User: How can a small protein grip a surface that mixes greasy side chains with charged and polar groups that water already satisfies? The target is a DUF4286 domain-containing protein from Sphingobacterium, and the binder is a 67-residue minibinder.

Target: MYLYNISIITEDSVHAEIMDWVKTEILSQNEYPAKFLALLNSPHEGQTHCIQLVVEKEQDIETFNAKYLVPFQEFISTSHHGKAFIFDSIMKYL

Starting binder: QITTTVEYETANGNVRLVEFRIRESDLEALRKKLGKPYAEFPFIDPDGDVLIARFDPDGNVEVEPIQ

The two are predicted to dock like this:
């Protein structure tokens, strides 16, 4: 069983649009158990949020990434380059 | 994309492995934006703790508690 944490760092100017994308294109369609969290304490200016998935297999991480995060990264790169960033962390439950 | 696995110590003294994935272009862009030799990324671990992954210019990563 794995924890897949996706940290999303946004400048204030793009935050609302990016959060709308996450809610409509990812969270509303995702079938894996997930949480969506705002970090109250971050070293970055702007805002930082996390999507957290708990999945049974490593392949479920790759399935989620291909379906949701690849298009999300393309959107950021095309529309908001340098104003939002995605950072992935993967941990195995013992 | 850079993939790296790092050990860190939990508050209880246990050792945990974490795998990080980040695009090289994002790492460079964030360093340039902040004007620093390091890039820092917050994440949440299985215990719900907010931690910082710090990437140095050589690609080494350290995990630290958020202050």
């Amino acid at each position: 069983m794995y924890l897949y944490n996706i940290s999303i760092i946004t400048e204030d100017s793009v935050h609302a649009e990016i959060m709308d994308w996450v809610k409509t294109e990812i969270l509303s369609q995702n079938e894996y158990p997930a949480k969506f969290l705002a970090l109250l304490n971050s070293p970055h200016e702007g805002q930082t949020h996390c999507i957290q998935l708990v999945v049974e297999k490593e392949q479920d991480i790759e399935t989620f990434n291909a379906k949701y995060l690849v298009p999300f990264q393309e959107f950021i790169s095309t529309s908001h380059h340098g104003k939002a960033f995605i950072f992935d962390s993967i941990m195995k439950y013992l | 994309q850079i993939t790296t696995t790092v050990e860190y110590e939990t508050a209880n003294g246990n050792v945990r492995l974490v795998e990080f994935r980040i695009r090289e272009s994002d790492l460079e862009a964030l360093r340039k934006k902040l004007g620093k030799p390091y890039a820092e990324f917050p994440f949440i671990d299985p215990d719900g703790d907010v931690l910082i992954a710090r990437f140095d210019p050589d690609g080494n990563v350290e995990v630290e508690p958020i202050q």

Model: It has to cover nonpolar surface while giving any buried polar groups new partners. All structures and binding effects here are computed, not measured.

User: What do Pro42Asn and Pro46Phe do to the starting binder?

Model: Together they are expected to reduce affinity greatly. Asn42 keeps the backbone hydrogen bond to target Ser7 but leaves target Pro43 and His44, while Phe46 loses target Met91. Compact proline rings may fit these spots better, though neither replacement is tested alone.

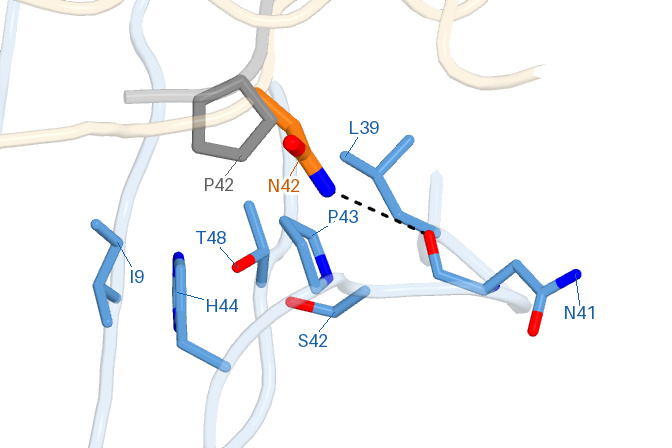
Pro42Asn, with the old side chain gray, the new one orange, and target residues including Leu39, Pro43 and His44 blue. Only one of the repeated predictions is pictured each time, with dashes for its possible hydrogen bonds; the discussion ignores those that don't recur across predictions.

User: What about Arg23Leu with Ile44Thr?

Model: A large reduction in affinity is expected. Ile44 nestles against target Leu37, Leu39, Cys50 and Gln52; the smaller, polar threonine gives up that patch, and the binder shifts. Leu23 also loses arginine's contact with target Gln73.

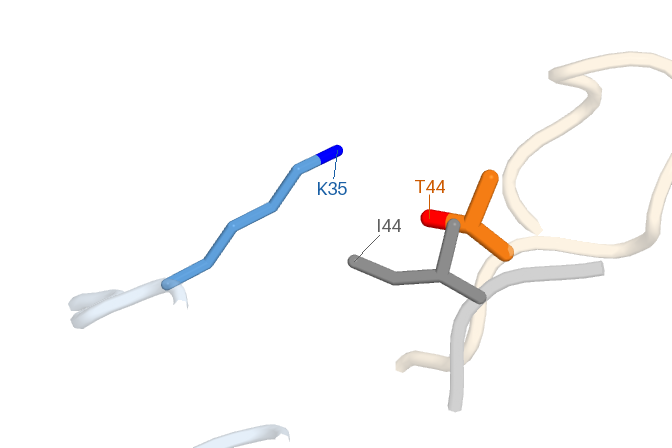
Ile44Thr near target Lys35, with the old binder superimposed on the new pose.

User: And Glu19Lys, Arg23Pro and Ala29Ile?

Model: Predicted affinity is essentially unchanged. Lys19 preserves the backbone pairing with target Ile90, and Ile29 still touches target Phe85. Pro23 only grazes target Gln73, which suggests that losing Ile44 is the previous round's bigger problem.

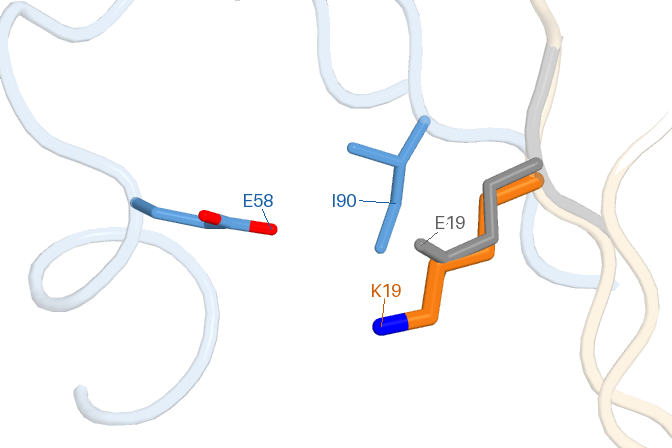
Glu19Lys beside target Glu58 and Ile90.

User: How do Leu17Glu and Arg23Lys fare?

Model: They are expected to reduce affinity sharply. The binder docks differently: position 17 moves from skimming target Ile90 and Met91 to touching target Leu94, and position 23 trades target Gln73 for a salt bridge with target Asp88. New contacts need not mean a better fit.

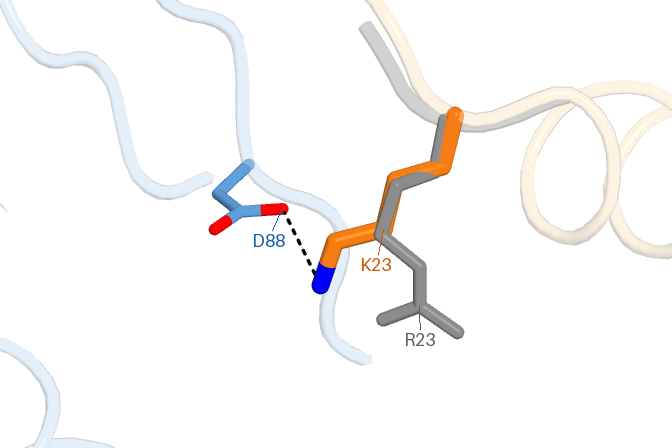
Arg23Lys and target Asp88, with the old binder overlaid on the new pose.

User: What follows from Leu30Arg and Val50Ile?

Model: This pair is expected to enhance affinity, and both enter the current lead. Where leucine simply rests against target His44, Arg30 hydrogen-bonds to it while still touching target Phe85. Ile50 offers target Leu39 a larger nonpolar group. Either replacement could supply the gain.

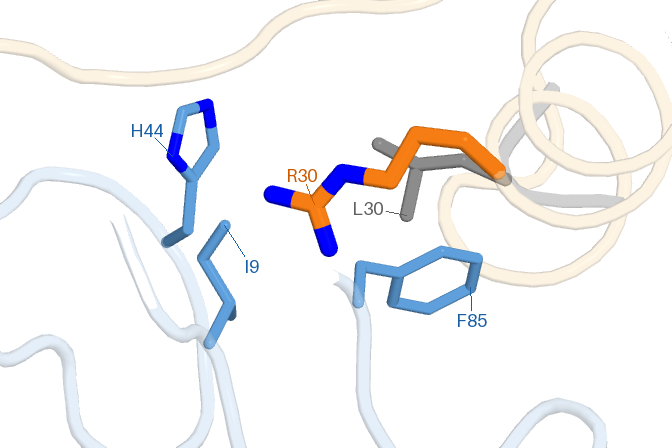
Leu30Arg among target Ile9, His44 and Phe85.

User: On that lead, what of Glu19Met, Phe41Leu and Phe43Asn?

Model: Expected affinity is greatly reduced, and no reliable bound arrangement emerges. In the current lead, Phe41 covers target Phe85 and Phe87, and Phe43 covers target Phe87, Ser89 and Met91. Removing both rings plausibly dismantles a hydrophobic core, although position 19, paired with target Ile90, changes too.

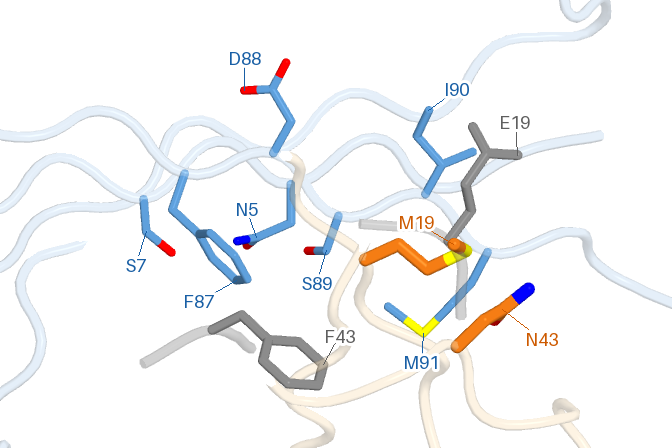
Glu19Met and Phe43Asn, placed on the earlier pose, near target Phe87, Ser89, Ile90 and Met91.

User: Suppose the round brings Arg16His, Arg23His and Arg30Leu?

Model: That is expected to reduce affinity. Neither histidine holds a lasting contact, whereas Arg16 brushes target Met91 and Arg23 reaches target Gln73 and Ser77. Leu30 touches target His44 without the hydrogen bond. The cost may be shared.

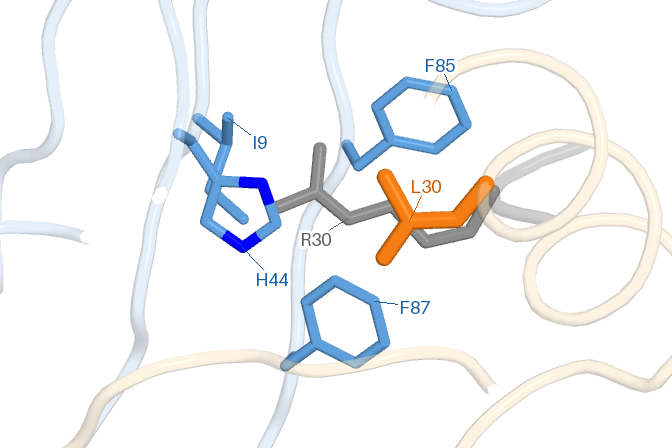
Arg30Leu with target Ile9, His44, Phe85 and Phe87.

User: What about Phe41Trp, Pro42Ser and Ala53Trp?

Model: The prediction is for much reduced affinity. Both tryptophans retain contact with target Phe87. Ser42 hydrogen-bonds to the target's Ser42 and His44, but loses proline's backbone bond to target Ser7 and its fit against target Ile9, Leu39 and Thr48. This spot again seems to prefer proline, though the bulky tryptophans may also hurt.

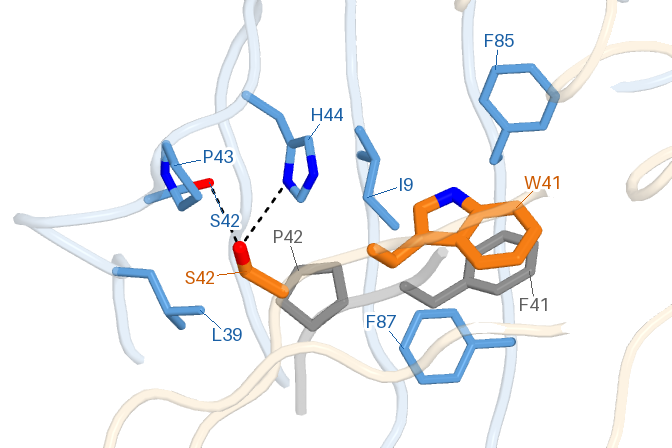
Pro42Ser and Phe41Trp facing target Ile9, Leu39, His44, Phe85 and Phe87.

User: And Val18Met with Glu19Met?

Model: Little change in affinity is expected, so the current lead stays. Met18 keeps target Met91 but loses target Ser89, and Met19 maintains the backbone pairing with target Ile90. Tolerance of Met19 here points to the phenylalanine replacements as the trouble in its earlier round.

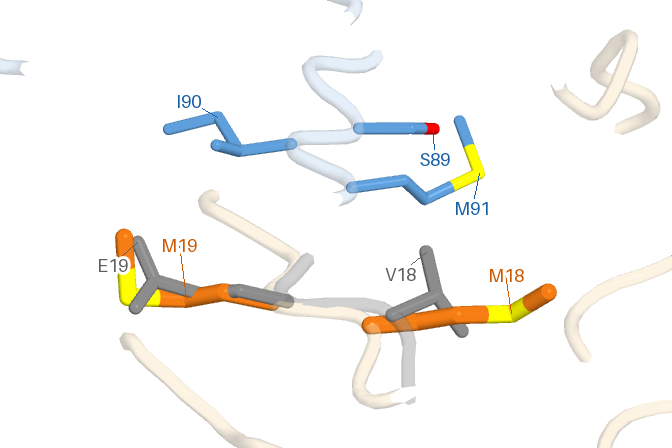
Glu19Met and Val18Met along target Ser89, Ile90 and Met91.

User: What happens with Arg21Leu and Phe55Met?

Model: They are expected to reduce affinity substantially. Leu21 keeps the backbone bond to target Asp88 but cannot reproduce arginine's salt bridge with target Glu62. Met55 scarcely reaches target Phe87, which Phe55 leans on. Lost charge pairing and lost aromatic contact could both matter.

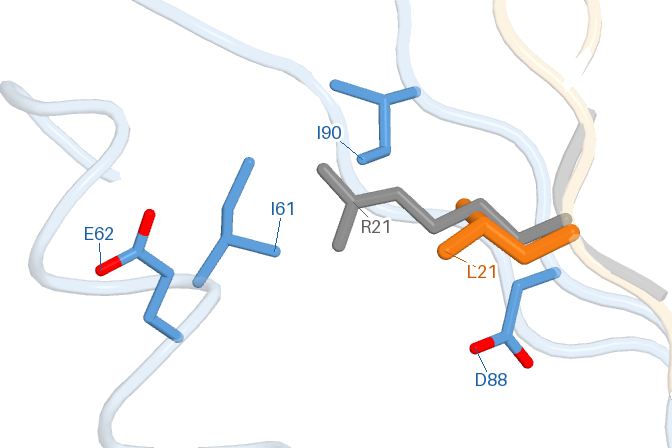
Arg21Leu near target Ile61, Glu62, Asp88 and Ile90.

User: How about Arg16Ile, Glu19Lys and Ser25Glu?

Model: Enhanced affinity is expected, and all three join the current lead. Ile16 lies against target Met91 and Tyr93, where arginine only brushes the methionine, and binder Val15 gains backbone pairing with target Leu94. Lys19 still pairs with target Ile90, and position 25 remains unengaged. Isoleucine, nonpolar and well suited to strands, is a plausible but unproven source of the gain.

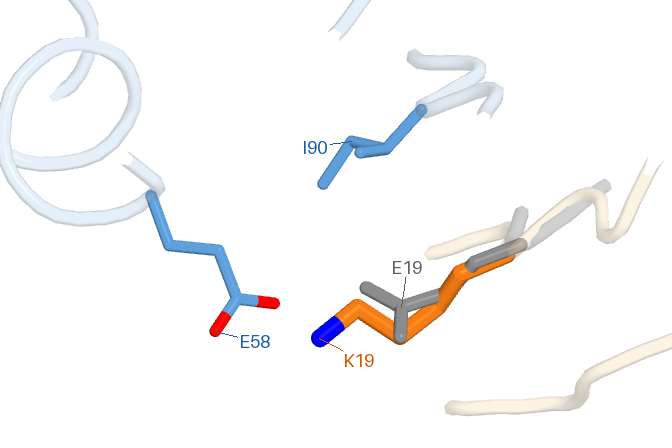
Glu19Lys with target Glu58 and Ile90.

User: What do Val18Ala and Ala29Ile do?

Model: They are expected to enhance affinity, and both are carried forward. Ala18 still meets target Met91. Ile29 extends beyond target Phe85 to Gly82, and binder Glu25 now hydrogen-bonds to target His81, although binder Arg30 loses its bond to target His44. Ala29Ile also appears in an earlier neutral round, so any benefit from it may depend on context.

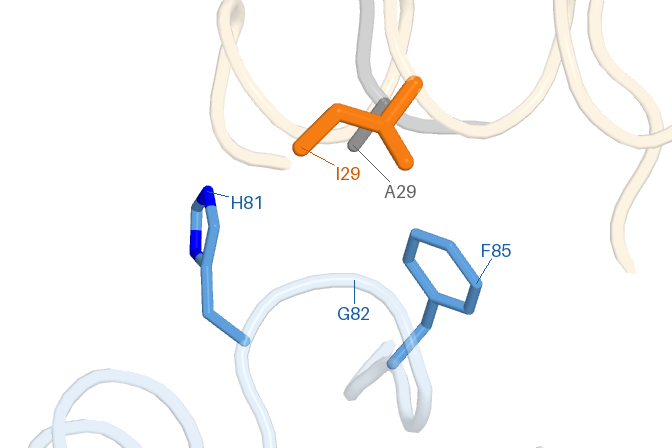
Ala29Ile beside target His81, Gly82 and Phe85.

User: And Arg30Asn with Pro46Gly?

Model: Reduced affinity is expected. The shorter Asn30 nearly loses target Phe85. Gly46 retains the backbone bond to target Tyr93 but lacks the ring that sits against target Leu3, Met91 and Tyr93. Both probably leave nonpolar surface uncovered.

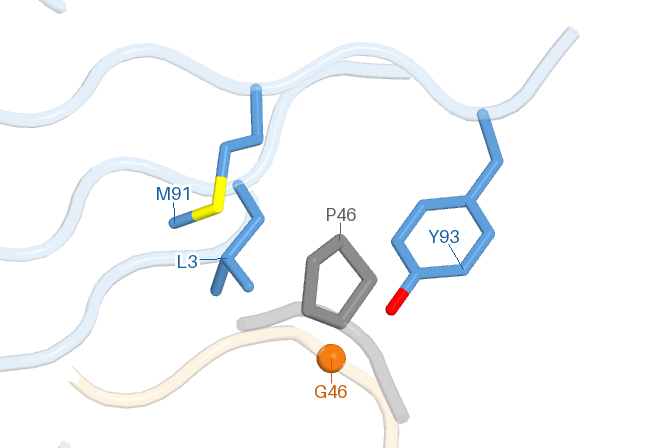
Pro46Gly with target Leu3, Met91 and Tyr93.

User: What comes of Tyr8Phe and Phe20Ser?

Model: Predicted affinity is severely reduced, with no dependable docking. Tyr8 only skims target Met91, whereas Phe20 presses on target Phe87 and Ser89, so exchanging that ring for a small polar group is the likelier cause.

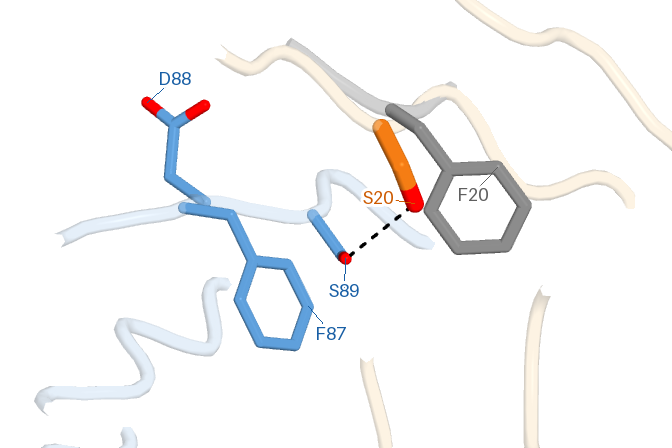
Phe20Ser near target Phe87, Asp88 and Ser89.

User: What about Val15Leu and Lys33Arg?

Model: Affinity is expected to hold level, and neither is kept. Leu15 preserves the backbone pairing with target Leu94. Arg33, like lysine, forms a salt bridge with target Glu11 and bonds to the backbone of target Gly82.

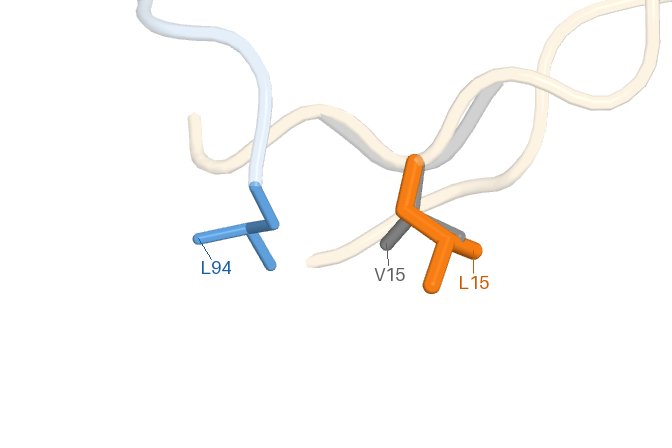
Val15Leu against target Leu94.

User: And Val15Ile with Glu25Tyr?

Model: No appreciable change in affinity is predicted, leaving the current lead in place. Ile15 engages target Leu94 as valine does, and Tyr25 reproduces glutamate's hydrogen bond and contact with target His81.

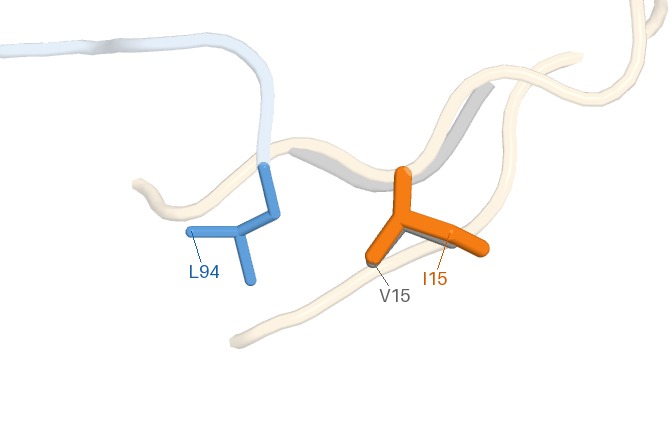
Val15Ile beside target Leu94.

User: Which design is best overall, and what does this target want?

Model: The best carries Arg16Ile, Val18Ala, Glu19Lys, Ser25Glu, Ala29Ile, Leu30Arg and Val50Ile, which together are expected to enhance affinity greatly over the start.

Final binder: QITTTVEYETANGNVILAKFRIREEDLEIRRKKLGKPYAEFPFIDPDGDILIARFDPDGNVEVEPIQ

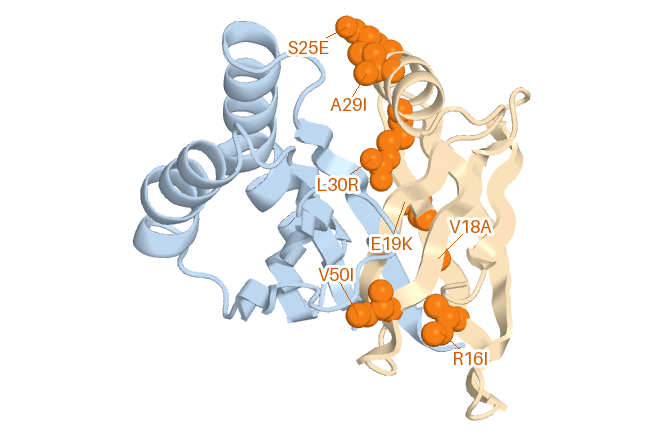
The final complex, with the target pale blue, the binder pale orange and side chains that differ from the start as orange spheres.

The predictions favor a binder strand whose positions 15, 17, 19 and 21 pair with the backbone of target Leu94, Lys92, Ile90 and Asp88. They favor binder phenylalanines at 20, 41, 43 and 55 around target Phe87, prolines at 42 and 46, and Ile44 on the patch around target Leu39. Branched nonpolar side chains at binder 16, 29 and 50 accompany gains, as does arginine at 30. Positive charges at binder 21 and 33 complement target Glu62, Asp88 and Glu11.

Binder positions 15, 19 and 25 tolerate some variety. The predictions disfavor stripping the aromatic rings, putting small polar residues on hydrophobic patches, removing Arg21's charge and, possibly, placing an acid at 17. Because the replacements come in groups, each single-position preference remains an inference.